The target was the MJ1316 RNA cyclic group end recognition domain-containing protein from Thermoplasmata.

Target sequence: MPHIREILNEIKWTKDLRDVTVWYIHRGALRNMKCISGVEITGIGKSFLETTSASIPYHRIVKIMYGNNIVFNRFKLHQKDKQL

Starting minibinder: QNHFHFSKKEQKILQEMYLDLLEIYDTLFMMKAKLEKQLEKNPKDKELNEMLEMVKKIMKKVWEIIVQLEQIIQIMLNQ

A model of the two together, with the target as the first chain:
Amino acid sequence: MPHIREILNEIKWTKDLRDVTVWYIHRGALRNMKCISGVEITGIGKSFLETTSASIPYHRIVKIMYGNNIVFNRFKLHQKDKQL
Amino acid sequence: QNHFHFSKKEQKILQEMYLDLLEIYDTLFMMKAKLEKQLEKNPKDKELNEMLEMVKKIMKKVWEIIVQLEQIIQIMLNQ
């Protein structure tokens, strides 16, 4: 699993974790995906991102944004972002 | 182009397969974590080390399949 823990720790120590948004795969949610805000993050563990609502394994995280900037996106195949 | 047109039923089956593979990977991850914890107590146990290496190899193969399915699903969603 590349770099998710390192990306989040870099933001925590050098920027503002409150500006982070994280998308992860969750069966049963709308489009099988959940979104959490950085204010909900309670810990950046070795294998799990700890939040107020869940302990999320890093392998389920598919997208991370810092403000409006995409800093991680597992669905990017050809260096083009999917337009929302 | 025409060969990339998936029916709604096919789309749902592919998405369910992807979600099932992620649950399999979750299970393998938990098995790996349990083996690692037991090895802290007995680091030279040959059977536990062999099981850990087998779980790691299976996880690598499952992850490769997950990544390829994600690519197929991305193409499907771009229709």
């Amino acid at each position: 699993m590349p770099h998710i823990r390192e990306i989040l720790n870099e933001i925590k120590w050098t920027k503002d974790l409150r500006d982070v948004t994280v998308w992860y795969i969750h069966r049963g949610a709308l489009r099988n995906m959940k979104c959490i805000s950085g204010v909900e993050i309670t810990g950046i563990g070795k294998s799990f991102l700890e939040t107020t609502s869940a302990s999320i394994p890093y392998h389920r995280i598919v997208k991370i944004m810092y403000g409006n900037n995409i800093v991680f996106n597992r669905f990017k195949l050809h260096q083009k972002d999917k337009q929302l | 182009q025409n060969h990339f047109h998936f029916s709604k039923k096919e789309q749902k089956i592919l998405q369910e397969m992807y979600l099932d593979l992620l649950e399999i990977y979750d299970t393998l991850f938990m098995m790996k974590a349990k083996l690692e914890k037991q090895l802290e107590k007995n680091p030279k146990d040959k059977e536990l080390n062999e099981m850990l290496e087998m779980v790691k190899k299976i996880m690598k193969k499952v992850w490769e399949i997950i990544v390829q399915l994600e690519q197929i699903i991305q193409i499907m969603l771009n229709q």

All structures and binding outcomes described here were predicted by computation, and none was measured.

## Mutant 1: E23W

Binder E23, in helix 1, formed a salt bridge with target R27. With tryptophan there, predicted binding was far weaker. The model could not place this mutant reliably, so the cost of trading a complementary charge for a bulky ring can only be inferred.

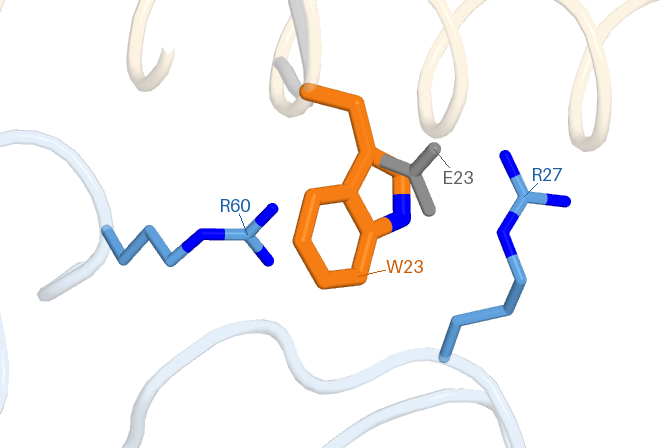
E23W laid onto the parent's pose, with the old side chain gray, the new one orange, and target R27 and R60 blue. The close-ups each come from a single predicted structure, whose polar contacts are dashed; some don't hold up in repeat predictions, and the text doesn't count them.

## Mutant 2: L22D

Binder L22 rested against target I25. Aspartate made the design far inferior by the score, and no convincing bound arrangement emerged. A carboxylate is costly to strip of water and probably suited this nonpolar contact poorly.

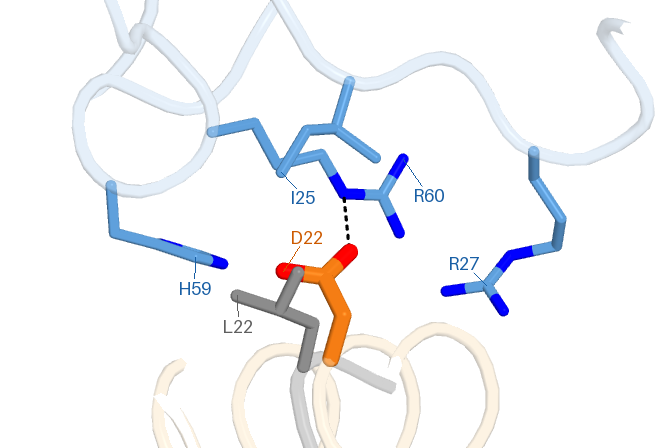
L22D with target I25, R27, H59 and R60.

## Mutant 3: E70F

In binder helix 2, E70 lay against target R74 and F75 and formed a salt bridge with the arginine. Phenylalanine gave much weaker predicted binding. The ring kept only the F75 contact, so either the lost charge pair or the added bulk could have been responsible.

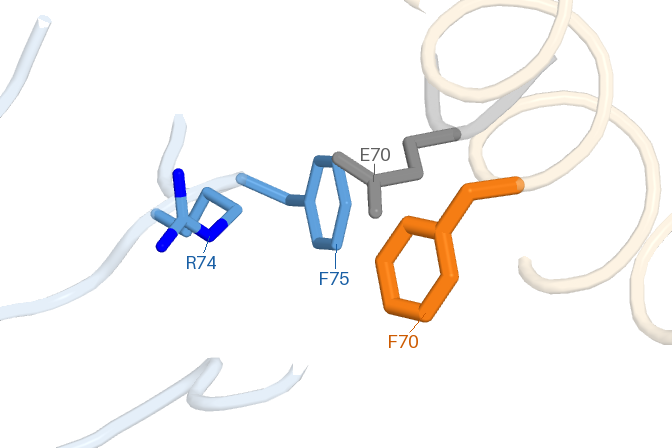
E70F beside target R74 and F75.

## Mutant 4: W63H

Binder W63, also in helix 2, touched target M1, H59 and R74. The histidine mutant scored as inferior to the parent. H63 found no lasting partner, and although binder Y18, I73 and L77 now reached target F75, they apparently could not replace the broad indole surface.

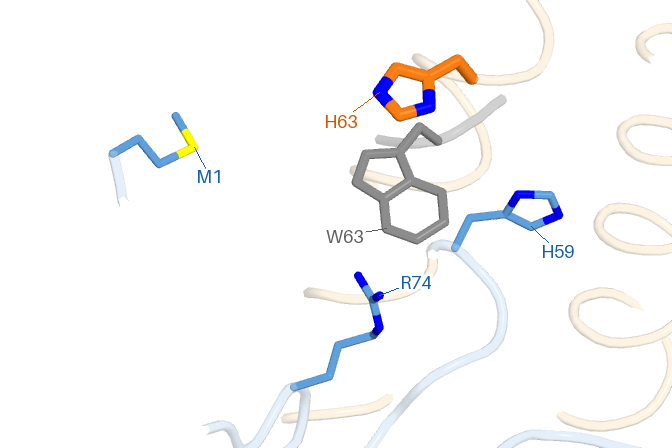
W63H with target M1, H59 and R74.

## Mutant 5: Y25E

The ring of binder Y25, in helix 1, leaned on target H59. Predicted binding became far weaker with glutamate, and the binder's placement was uncertain. A flexible, charged side chain was probably a poor substitute for aromatic packing.

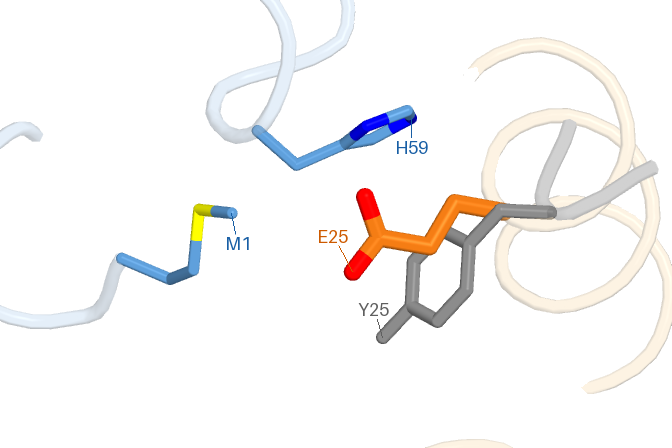
Y25E near target M1 and H59.

## Mutant 6: E23L

This mutation put leucine in place of binder E23, a salt-bridge partner of target R27. The result was far inferior by the score. In a shifted pose, L23 touched target I25 and made a backbone hydrogen bond with R27, while binder E16 lost its own bridge to R27. Both substitutions at position 23 suggested that its charge helped anchor the helix.

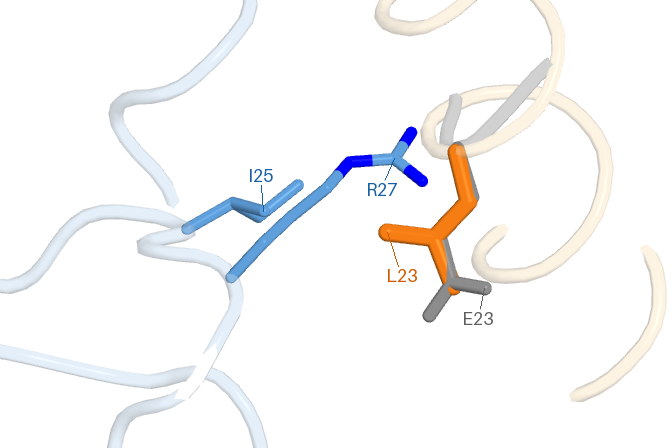
E23L with target I25 and R27, the parent binder laid onto the new pose.

## Mutant 7: A33V

Binder A33, further along helix 1, had no consistent contact with the target. Valine made predicted binding stronger, and this mutant became the parent. V33 only grazed target S47, so the contacts did not readily explain the gain.

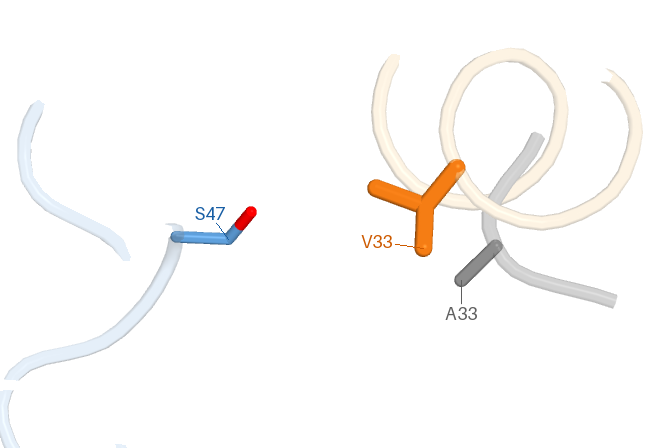
A33V beside target S47.

## Mutant 8: F29S

Binder F29 covered target S47, F48 and H59. Serine left predicted binding much weaker than in the new parent. S29 scarcely reached H59, and neighbouring binder M30 lost contact with target F48. This small, polar side chain probably offered the patch too little nonpolar surface.

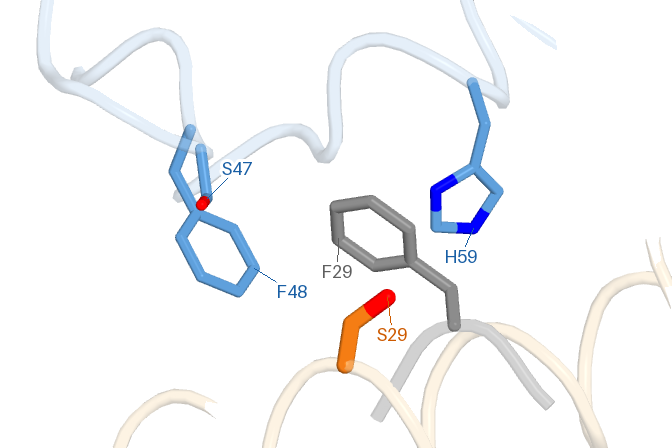
F29S with target S47, F48 and H59.

## Mutant 9: L22E

Glutamate replaced binder L22, which had packed against target I25. By the score, the mutant was far inferior. E22 formed a salt bridge with target R74, and binder Y18 gained a hydrogen bond to the same arginine. Taken with L22D, this implied that nonpolar contact here was worth more than new polar bonds.

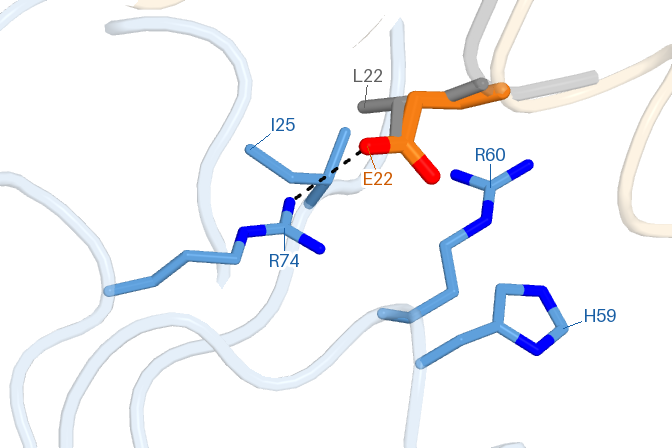
L22E among target I25, H59, R60 and R74.

## Mutant 10: E16L

Binder E16, in helix 1, was another salt-bridge partner of target R27. Leucine left predicted binding essentially unchanged and was not kept. L16 merely brushed R27, suggesting that this bridge was dispensable, perhaps because binder D20 and E23 could still balance the arginine's charge.

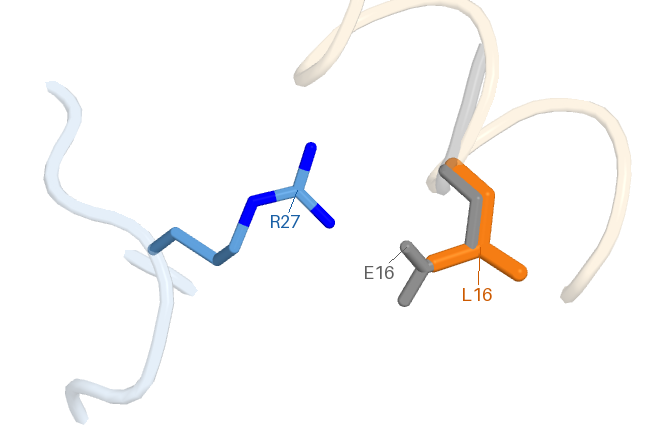
E16L beside target R27.

## Mutant 11: Y18R

Binder Y18, in helix 1, sat against target I25. Arginine produced far weaker predicted binding. R18 made no persistent contact, and the bridge from binder E70 to target R74 disappeared. Lost ring packing and a positive charge near an arginine-rich surface may both have contributed.

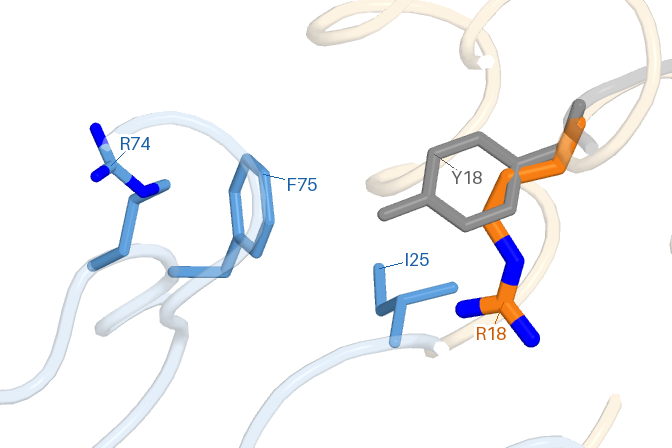
Y18R with target I25, R74 and F75.

## Mutant 12: E70V

In the current parent, binder E70 paired with target R74, touched F75 and H78, and hydrogen-bonded to H78. The valine mutant was superior by the score and became the parent, now A33V+E70V. V70 retained only the F75 contact. Since E70F had also removed the salt bridge, size seemed the likelier distinction, with compact valine fitting where a ring did not.

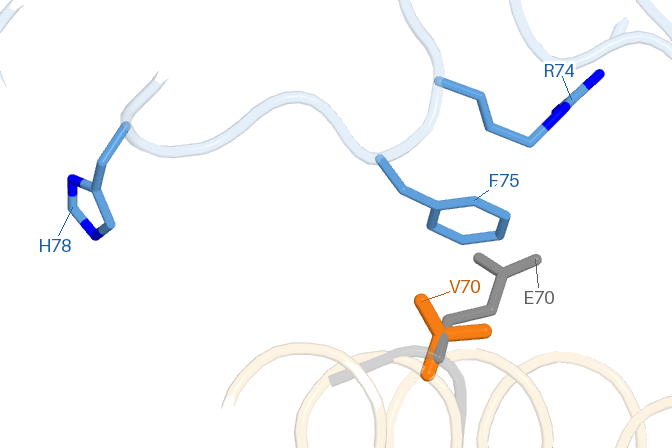
E70V with target R74, F75 and H78.

## Mutant 13: F29T

Binder F29 now contacted target S47, F48, P57 and H59. With threonine, predicted binding was stronger, and the mutation was carried forward. T29 touched only F48, but binder D26 gained packing against target H59, and binder Q15 and Y18 reached target Q83 and L84, respectively. Threonine's methyl group may have preserved a contact that serine could not, while letting the helix settle. The two were tested in different parents, however, which limited the comparison.

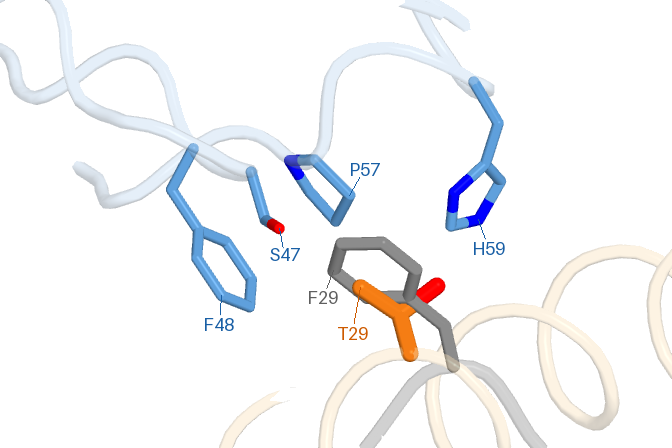
F29T with target S47, F48, P57 and H59.

## Mutant 14: T29H

Histidine replaced the binder's new T29, which rested on target F48. This mutant was inferior by the score, so threonine stayed. H29 reached target S47, F48 and H59, but binder Y18 and D26 lost packing on target I25 and H59, and binder E36 lost a salt bridge to target K46. A ring here seemed to gain local contacts at the expense of others along the helix.

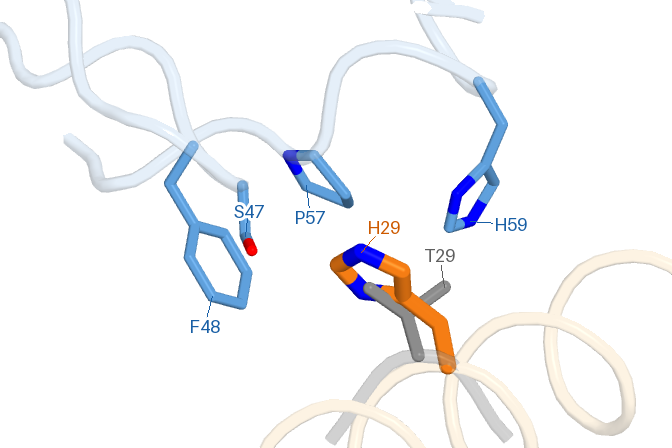
T29H with target S47, F48, P57 and H59.

## Mutant 15: Q15M

Binder Q15, in helix 1, hydrogen-bonded to the backbone of target Q83. Methionine scored about level with the parent and was not adopted. M15 lay against target L84 instead, plausibly an even exchange of a polar contact for a nonpolar one at the target's C-terminus.

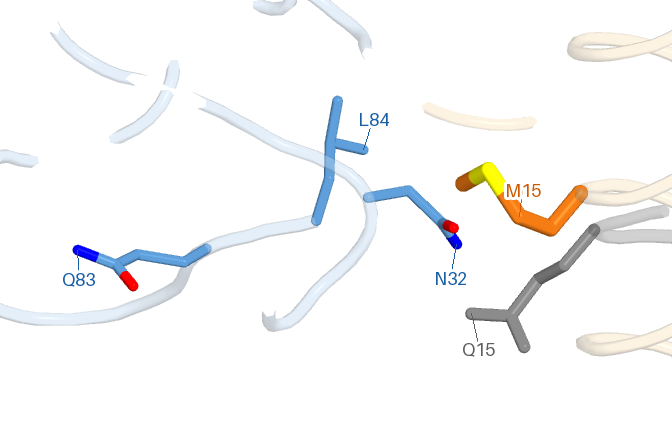
Q15M near target N32, Q83 and L84.

## Mutant 16: Q74A

From helix 2, binder Q74 made a hydrogen bond to the backbone of target F75. Predicted binding was weaker with alanine. A74 had only a glancing contact with target D81, and its inability to supply that hydrogen bond was the likely cause.

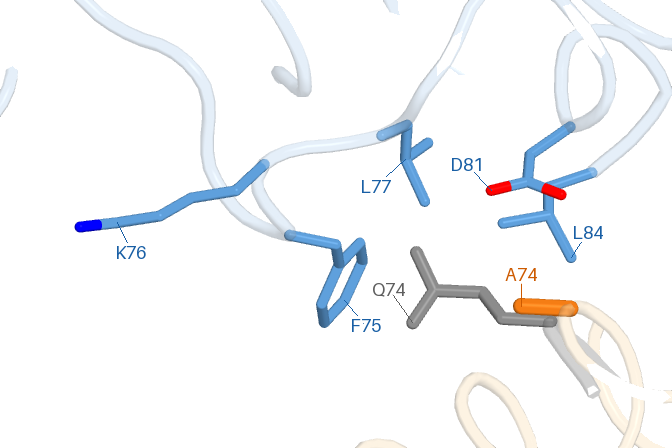
Q74A with target F75, K76, L77, D81 and L84.

## Mutant 17: Y18W

Binder Y18 lay against both target I25 and L84 in this parent. Tryptophan proved inferior by the score. W18 kept I25 but not L84, and binder Q15 lost its hydrogen bond to target Q83. The larger ring may have displaced the target's tail.

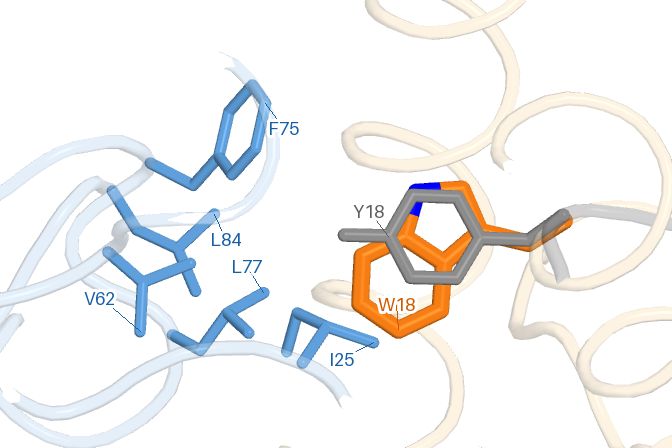
Y18W with target I25, V62, F75, L77 and L84.

## The final design

The best design was mutant 13, carrying F29T+A33V+E70V. Its predicted binding was far stronger than that of the starting design, and its interface was modelled with confidence.

Final sequence: QNHFHFSKKEQKILQEMYLDLLEIYDTLTMMKVKLEKQLEKNPKDKELNEMLEMVKKIMKKVWEIIVQLVQIIQIMLNQ

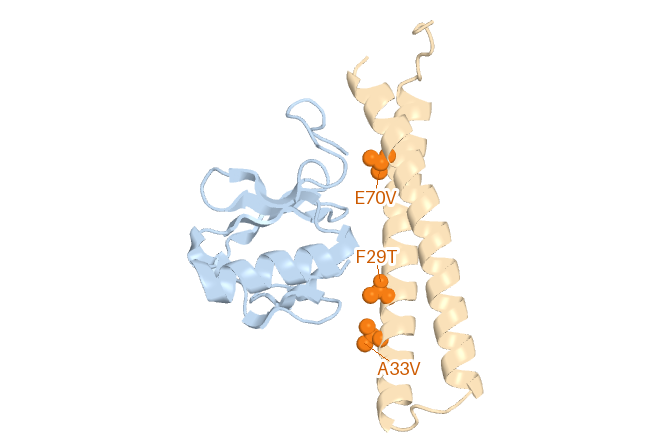
The final complex, with the target pale blue, the binder pale orange, and the side chains changed by F29T+A33V+E70V as orange spheres.

## What this target wants

The predictions favored a binder whose first helix brought acidic side chains to the target's basic ones. Binder E16, D20 and E23 surrounded target R27, with E23 appearing essential and E16 replaceable. Binder D26 and E36 paired with target R60 and K46, though neither was mutated.

Beside these charges, the model preferred nonpolar and aromatic packing: binder Y18 and L22 on target I25, and binder Y25 and W63 around target M1 and H59. It also favored glutamine at binder position 74 for its hydrogen bond to the target backbone. All the retained mutations introduced compact, beta-branched residues: threonine at 29 against target F48, valine at 33 near target S47, and valine at 70 against target F75.

In the binder, the predictions argued against acids at 22 or 25, arginine or tryptophan at 18, hydrophobic replacements at 23, serine or a ring at 29, phenylalanine at 70, and the smaller residues tried at 63 and 74. Extra contacts at one position were a poor guide unless the rest of the interface held together.